# Mutating a nanobody against an HD domain protein

The starting design is a 117-residue nanobody (VHH) set against a largely helical site on its target, an HD domain-containing protein from a marine sediment metagenome.

Target sequence: MKKNVKELENLIKKVKEYNPNVDHQIITKAFNLAREKHDGQLRESGDPFISHPLGVANIVADLKLDTTSIVCSILHDIIEDTDISLSYVEKEFGKIAAIIVDGLTKINKISFETVEEEQAENLRKMMIAMSEDIRIILIKLSDRLHNMRTLSALSLERQKIKAKETIDIFIPLAHRLGISQVQRELEEKSRKMLLR

Starting nanobody: QVQLVESGGGLVQSGDSLRLSCTASGRTSSISTMGWYRQAPGKRRELVADITTRGRTNYADSVKGRFTISRDNTKDTVYLQMNSLKPEDTAVYYCNAARSHNGLAYWGKGTQVTVSS

Modelled complex:
């Protein structure tokens, strides 16, 4: 509990470096909601689940993205994994945040362990889901990078599945969007996993 | 938001078979991996077997050839067929489900399996 509060303070300090006028209170509000609603949830590593939204938010901050992107990265799993509704997100964080969180929720439902014919349809579904706001795909790429950084808790077979998804789907998207720092790390981690 | 209910545990003799089942309910649409862990008294919880939506399986070395995991995606149910049971298989068996996109894990309350000689 106190560790993730320190991580929030470090996140806000990082965001202030490129956005001195950041509304740190809205970021704290999002964090407190996510911490409350994910309470008792665990990652496969055994870590408190809140470590994932914070990890994604840190990557989003490294990309120097806006406050709305930080808030939405903290909240990005809240609809799928808690009892929070999309209307609640809209009420508390605004329409734009709700659009972004909704898009991320829709992308998370798409299965990428599929045959070639289904991959084209899944790419189409993902493109439709992210069409509302470019921040949707930027946060999703950050989400994927955090997952690739934290693969060790998964069985080797599942790690290889994640690496193949990353190579087939997410690396091409990062390349198309010109996000070379994310693209390079995704490539390195995927190659490392498949050489095993 | 996901509840897991195990069944099928019990007391059996060495060499016997048991079949465990676990059904997931709630927001199950993004669960990609279901499986079984076990914990014997005084030991750490260990993976026994898991299976993805597409049927890819993984087994602990100690159970390969004796245990078979399977999954019915229409019922959100995973099964563990345990053959040639040994006293060393005695443990509480926990159902586990994980979301692929973020590593969120859910656990059942467990079912006791006891194998006597």
């Amino acid at each position: 509990m106190k560790k993730n509060v320190k991580e929030l303070e470090n996140l806000i300090k990082k965001v202030k470096e490129y956005n001195p006028n950041v509304d740190h209170q809205i970021i704290t509000k999002a964090f407190n909601l996510a911490r409350e609603k994910h309470d008792g949830q665990l990652r496969e590593s055994g870590d408190p689940f809140i470590s994932h939204p914070l990890g994604v938010a840190n990557i989003v901050a490294d990309l120097k993205l806006d406050t709305t992107s930080i808030v939405c990265s903290i909240l990005h799993d809240i609809i799928e994994d808690t009892d929070i509704s999309l209307s609640y997100v809209e009420k508390e964080f605004g329409k734009i945040a709700a659009i972004i969180v909704d898009g991320l929720t829709k992308i998370n439902k798409i299965s990428f362990e599929t045959v070639e014919e289904e991959q084209a349809e899944n790419l189409r579904k993902m493109m439709i889901a992210m069409s509302e706001d470019i921040r949707i795909i930027l946060i999703k790429l950050s989400d994927r990078l955090h997952n690739m950084r934290t693969l060790s808790a998964l069985s080797l077979e599942r790690q290889k599945i994640k690496a193949k998804e990353t190579i087939d789907i997410f690396i091409p998207l990062a390349h198309r969007l010109g996000i070379s720092q994310v693209q390079r790390e995704l490539e390195e981690k995927s190659r490392k996993m498949l050489l095993r | 938001q996901v509840q897991l209910v195990e069944s099928g545990g019990g007391l059996v003799q060495s060499g016997d078979s048991l079949r465990l089942s676990c059904t997931a309910s709630g927001r199950t649409s993004s669960i990609s991996t279901m499986g079984w862990y076990r914990q014997a008294p005084g030991k750490r919880r260990e993976l026994v077997a898991d299976i993805t939506t597409r049927g890819r399986t993984n087994y602990a070395d100690s159970v390969k050839g004796r245990f078979t995991i399977s999954r019915d995606n229409t019922k959100d149910t995973v099964y563990l067929q345990m053959n040639s049971l040994k006293p060393e298989d005695t443990a509480v068996y926990y159902c586990n489900a994980a979301r692929s996109h973020n590593g969120l894990a859910y656990w059942g309350k467990g079912t006791q399996v006891t194998v006597s000689s």

All structures and binding changes here are computed predictions, not observations. Numbering is sequential along each chain and follows no antibody scheme.

The nanobody's CDR3 loop, from A98 to A105, lies along target loop Q41–E44 and reaches target D77, E80, D81, N147 and K162. CDR1 meets target E80 and R158, while CDR2 reaches target E113 and E157. Each round mutates the running best, initially this design.

## Round 1: L104W

Q: Nanobody L104 rests against target Q41, F49 and D81. What does tryptophan do here?

A: It is predicted to be severely damaging and is dropped. The model finds no reliable binding pose, perhaps because the indole is too large for this spot.

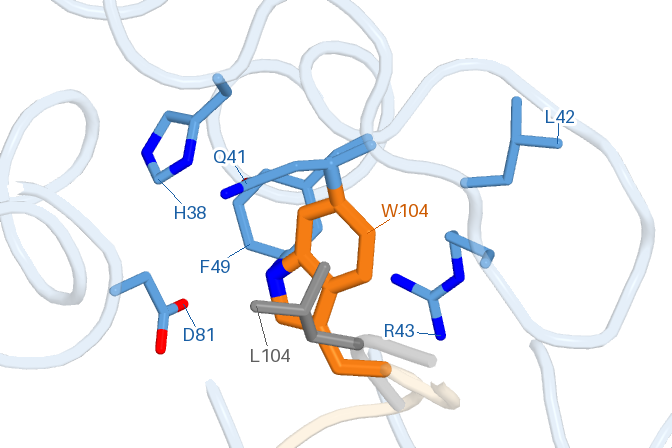
L104W near target Q41, F49 and D81, with the old side chain gray, the new one orange and target residues blue. Here and below, any dashes link polar atoms that lie close in one sampled model; a bond that most other predictions lack is treated as absent in the text.

## Round 2: D50V

Q: In CDR2, D50 only grazes target S155 and R158. How does valine fare?

A: The modelled interface deteriorates, so D50 stays. Valine makes no stable contact, and although nanobody S32 gains a hydrogen bond to target R158, contacts with target E113, I161 and K162 are lost. A branched hydrophobic group may suit these polar surroundings poorly.

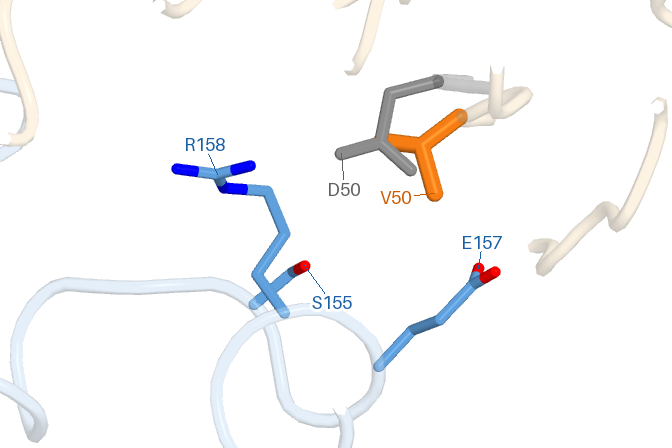
D50V beside target S155, E157 and R158.

## Round 3: S100V

Q: In CDR3, S100 hydrogen-bonds to target K162 through both backbone and side chain. What follows from valine?

A: By the model, the nanobody is less likely to bind, and serine is kept. No convincing pose emerges. Valine lacks the hydroxyl that meets the lysine, and its branching may crowd the loop.

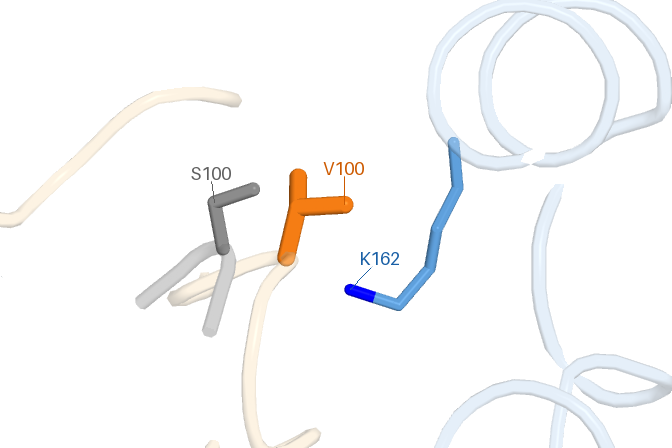
S100V next to target K162.

## Round 4: R54G/S100I

Q: R54 in CDR2 lies against target E113 and T114, while nanobody S100 bonds to target K162. What if they become glycine and isoleucine?

A: The pair is predicted to be highly damaging and is discarded. The nanobody cannot be placed reliably. Isoleucine may share valine's drawbacks at position 100, but neither mutation's part is isolated.

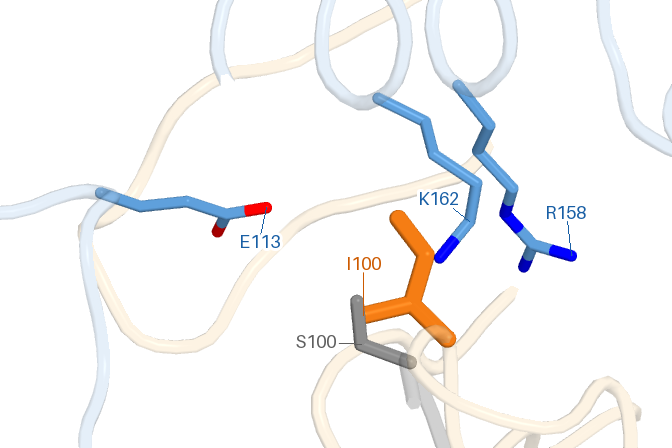
S100I with target E113, R158 and K162.

## Round 5: D50Y

Q: Nanobody D50 sits at the edge of target S155 and R158. How does tyrosine compare?

A: Binding is less likely, by the model, and D50 remains. The pose is uncertain, so crowding by the ring is only a possible explanation.

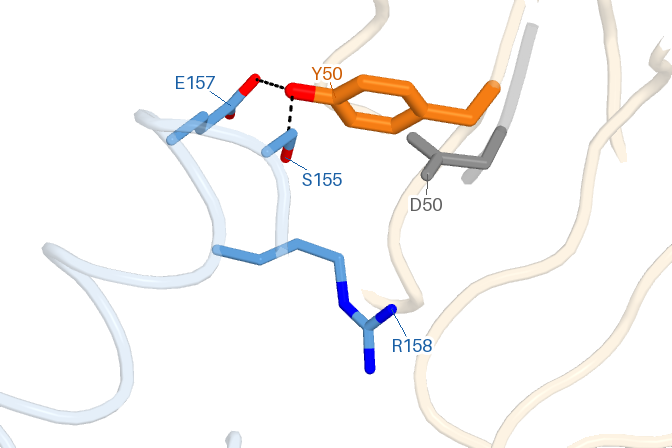
D50Y near target S155, E157 and R158.

## Round 6: T33I

Q: In CDR1, T33 touches target R158 and hydrogen-bonds to it. What happens with isoleucine?

A: It is predicted to be tolerated, leaving the running best unchanged. I33 keeps the packing without the hydrogen bond, and nanobody T52 now touches target E113. That hydrogen bond appears dispensable.

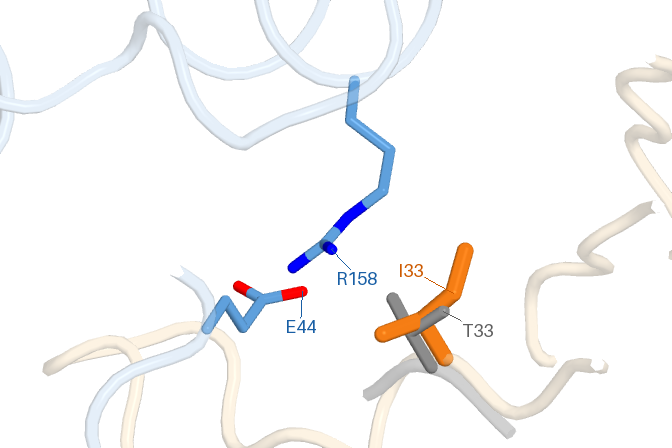
T33I alongside target E44 and R158.

## Round 7: G103R

Q: G103 in CDR3 shares a backbone hydrogen bond with target E44. What does an arginine side chain change?

A: The modelled interface holds level, and the mutation is not adopted. R103 keeps that bond, packs against target E44, T150 and L154, and hydrogen-bonds to target N147 and T150. Repulsion from nearby target R43, plus lost contacts elsewhere, may cancel these gains.

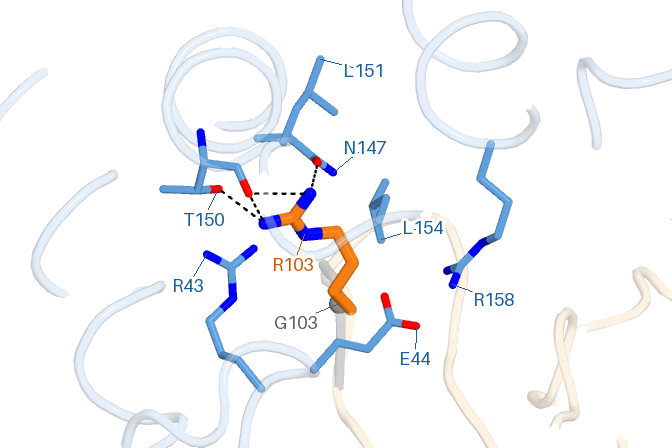
G103R among target R43, E44, N147, T150 and L154.

## Round 8: G103F

Q: Nanobody G103 meets target E44 through backbone alone. How does phenylalanine do there?

A: It is predicted to be advantageous and enters the running best. F103 preserves the backbone bond and nestles against target R43, N147, L151, L154 and K162, while nanobody T52 gains contacts with target E113. The ring probably fills space between the leucines and longer polar side chains without arginine's charge penalty.

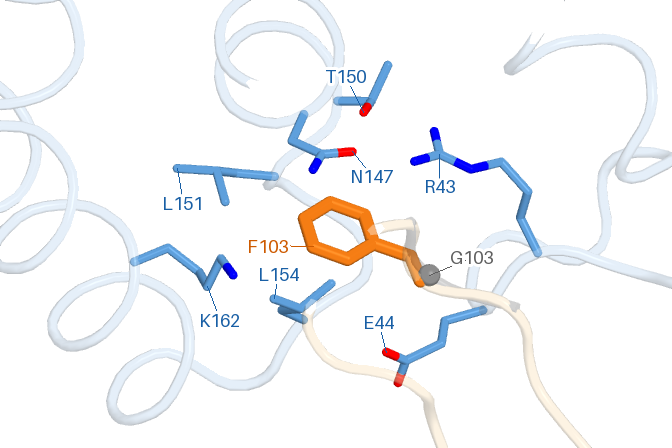
G103F amid target R43, N147, L151, L154 and K162.

## Round 9: N58M/F103I

Q: N58 in CDR2 brushes target S155, and nanobody F103 sits among target R43, L151, L154 and their neighbours. What comes of methionine and isoleucine, respectively?

A: The modelled interface deteriorates sharply, and both are dropped. There is no trustworthy pose. Isoleucine may fit the ring's space badly, though N58M could also contribute.

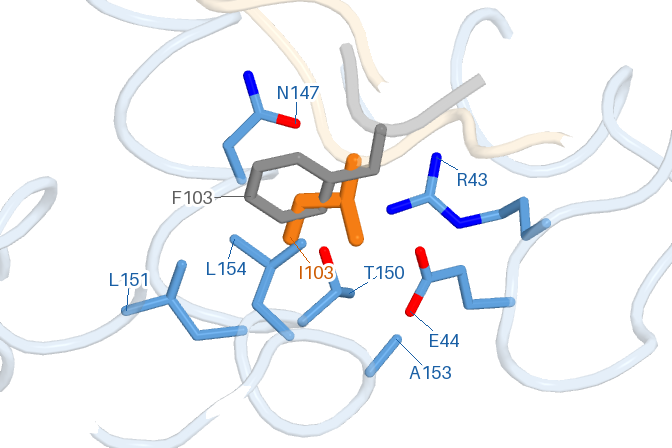
F103I with target R43, N147, L151 and L154.

## Round 10: A98L

Q: In CDR3, A98 touches target E44. What is the effect of leucine?

A: The modelled interface improves, and A98L joins G103F in the running best. L98 reaches target L154 as well as E44, plausibly extending the hydrophobic packing around nanobody F103. Nanobody N96 and R99 gain hydrogen bonds to target E44 and E80, respectively, while nanobody T33 loses its bond to target R158.

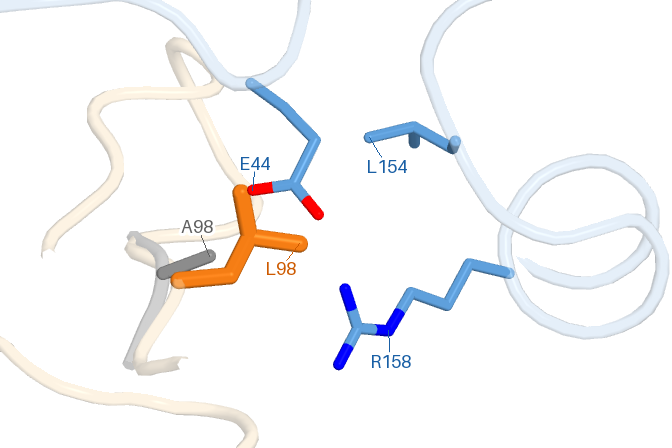
A98L beside target E44, L154 and R158.

## Round 11: N102K

Q: N102 in CDR3 lies against target F49, hydrogen-bonds to target D77 and D81, and bonds through its backbone to target R43. How does lysine fare near these acids?

A: The nanobody is far less likely to bind, by the model, so N102 stays. No dependable pose is found. Despite its complementary charge, lysine is probably too long to reproduce the amide's hydrogen bonds.

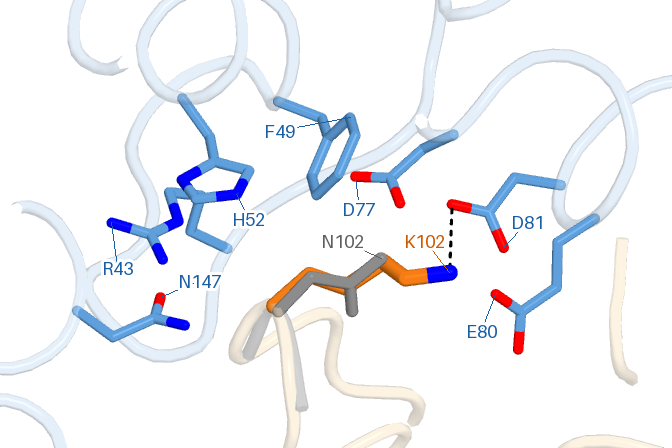
N102K among target R43, F49, D77 and D81.

## Round 12: N96Q

Q: At the base of CDR3, N96 hydrogen-bonds to target E44. What does the longer glutamine do?

A: It is predicted to be damaging and is set aside. Q96 bonds to both target E44 and R158, and nanobody R56 gains a salt bridge, but nanobody R27, N58 and L98 each lose a contact. The extra length may displace neighbouring residues.

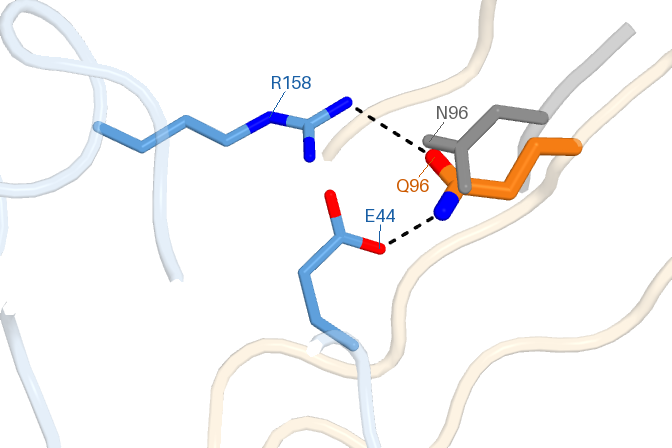
N96Q next to target E44 and R158.

## Round 13: N96H/L98D

Q: Nanobody N96 bonds to target E44, and nanobody L98 lies against target E44 and L154. What if they become histidine and aspartate?

A: The modelled interface deteriorates, and neither is kept. H96 still bonds to target E44. D98 forms a salt bridge with target R158, but loses target L154 and puts negative charge beside E44. That trade may be unfavorable, although histidine could share the blame.

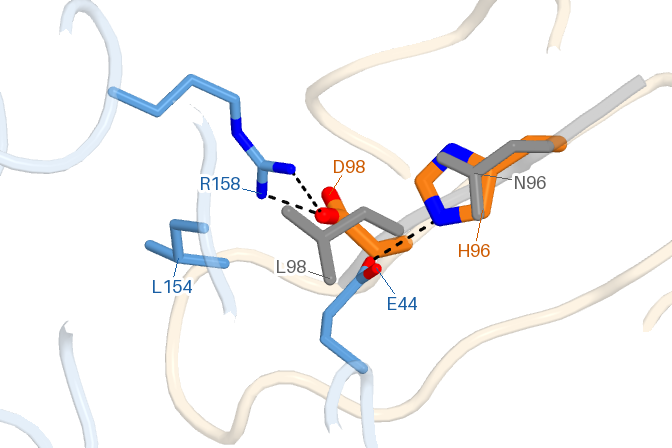
N96H/L98D near target E44, L154 and R158.

## Round 14: D50G

Q: In the running best, nanobody D50 now forms a salt bridge with target R158. What happens without its side chain?

A: By the model, binding is about as likely as before, and D50 is retained. Glycine makes no lasting contact, but nanobody T33 regains its hydrogen bond to target R158, which may compensate.

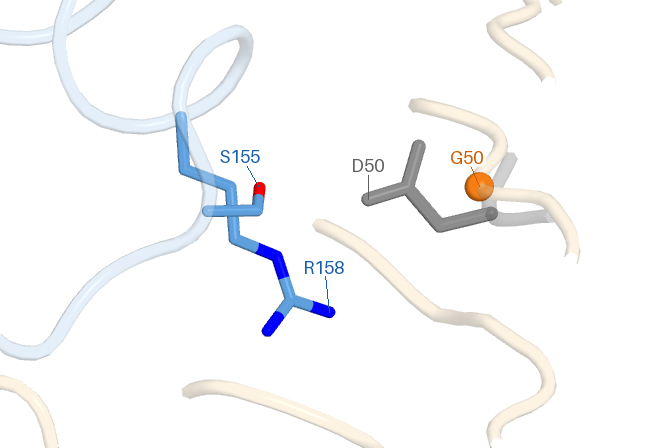
D50G with target S155 and R158.

## Round 15: H101K

Q: H101 in CDR3 currently hydrogen-bonds to target E80, touches target N108 and bonds through its backbone to target N147. How does lysine compare?

A: It is predicted to be tolerated but is not carried forward. K101 keeps the contacts with target N108 and N147 and swaps the E80 bond for one to the backbone of target I110, apparently an even exchange.

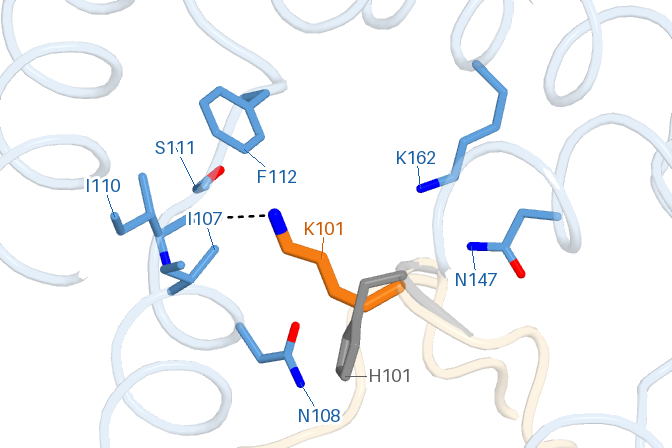
H101K beside target N108, I110 and N147.

## Round 16: L104Y

Q: Nanobody L104 still contacts target Q41, F49 and D81. What follows from tyrosine?

A: Predicted binding becomes far less likely, and leucine stays. As with tryptophan, the model cannot settle on a pose, suggesting too little room for a large aromatic ring.

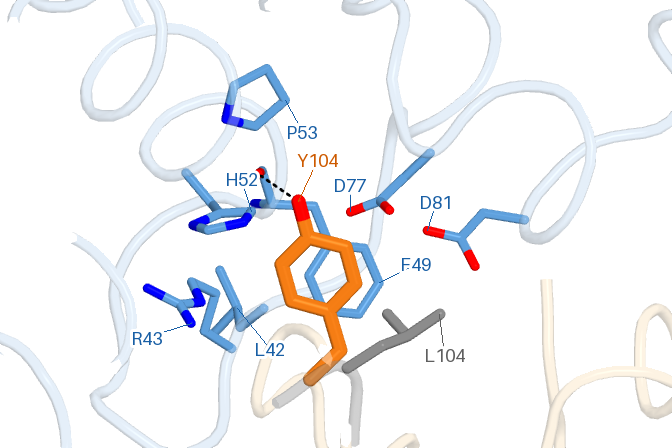
L104Y among target L42, F49, H52 and D81.

## Round 17: D50Q/L98K

Q: Nanobody D50 pairs with target R158, while nanobody L98 touches target E44 and L154. What do glutamine and lysine, respectively, bring?

A: Together they are predicted to be tolerated, and the running best stands. Q50 has no stable partner, and K98 keeps target E44 but loses L154 and approaches the positive R158. Contacts elsewhere shift both ways, without clearly explaining why these losses cost so little.

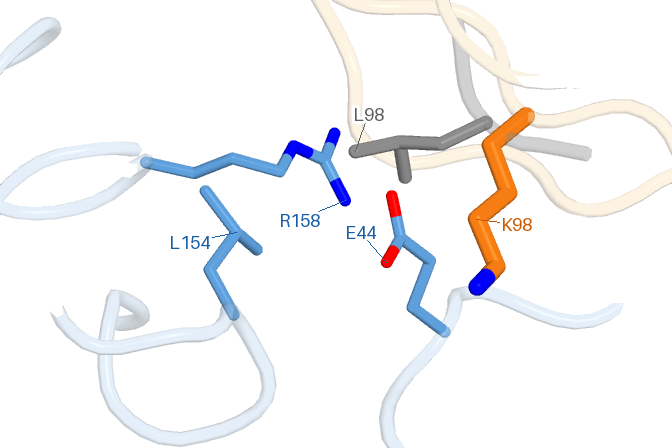
L98K alongside target E44, L154 and R158.

## Round 18: S29F/N58I

Q: S29 in CDR1 has no consistent target contact, and N58 in CDR2 now leans on target E157. What if they become phenylalanine and isoleucine?

A: The pair is predicted to be advantageous and enters the running best. F29 finds no steady partner, and I58 still touches target E157. Nanobody S100 regains a hydrogen bond to target K162, while nanobody Q1, R27 and R54 lose contacts. These shifts do not explain the gain, and neither mutation can be credited alone.

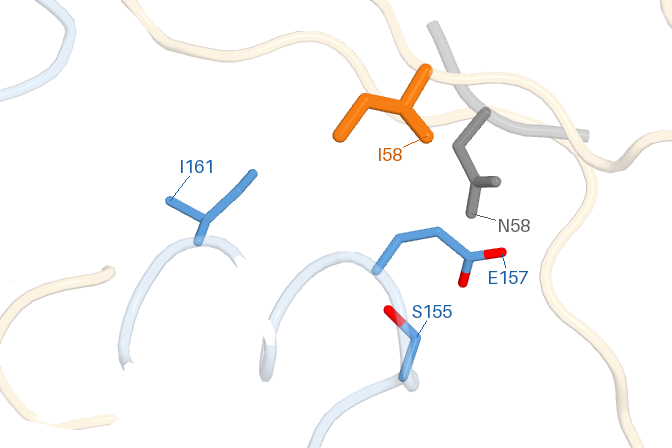
N58I near target S155, E157 and I161.

## What this target wants from a binder

The best design overall carries S29F/N58I/A98L/G103F. By the model, it is far more likely to bind than the start, and its interface is predicted with confidence.

Final nanobody: QVQLVESGGGLVQSGDSLRLSCTASGRTFSISTMGWYRQAPGKRRELVADITTRGRTIYADSVKGRFTISRDNTKDTVYLQMNSLKPEDTAVYYCNALRSHNFLAYWGKGTQVTVSS

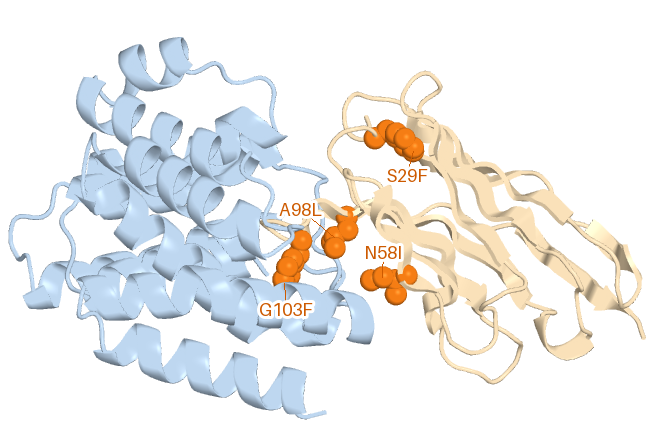
The whole final complex, with the target pale blue, the nanobody pale orange and the S29F/N58I/A98L/G103F side chains as orange spheres.

The predictions favor an interface carried by CDR3. Its polar part uses R99 against target E80 and D81, a small hydroxyl at 100 for target K162, and a short amide at 102 for target D77 and D81. Backbone bonds from nanobody 103 and 105 hold target E44 and L42.

For packing, they favor phenylalanine at 103 beside target L151 and L154, leucine at 98 reaching target L154, and leucine at 104 against target F49. Asparagine is preferred at 96, next to target E44. Nanobody F29 and I58 are supported only as a pair, while positions 33 and 101 allow some latitude.

The predictions argue against large aromatics at 104, lysine at 102, branched hydrophobic residues at 100, glutamine at 96, and valine or tyrosine at 50. Isoleucine at 103 and aspartate at 98 are also suspect, though each appears only alongside another mutation.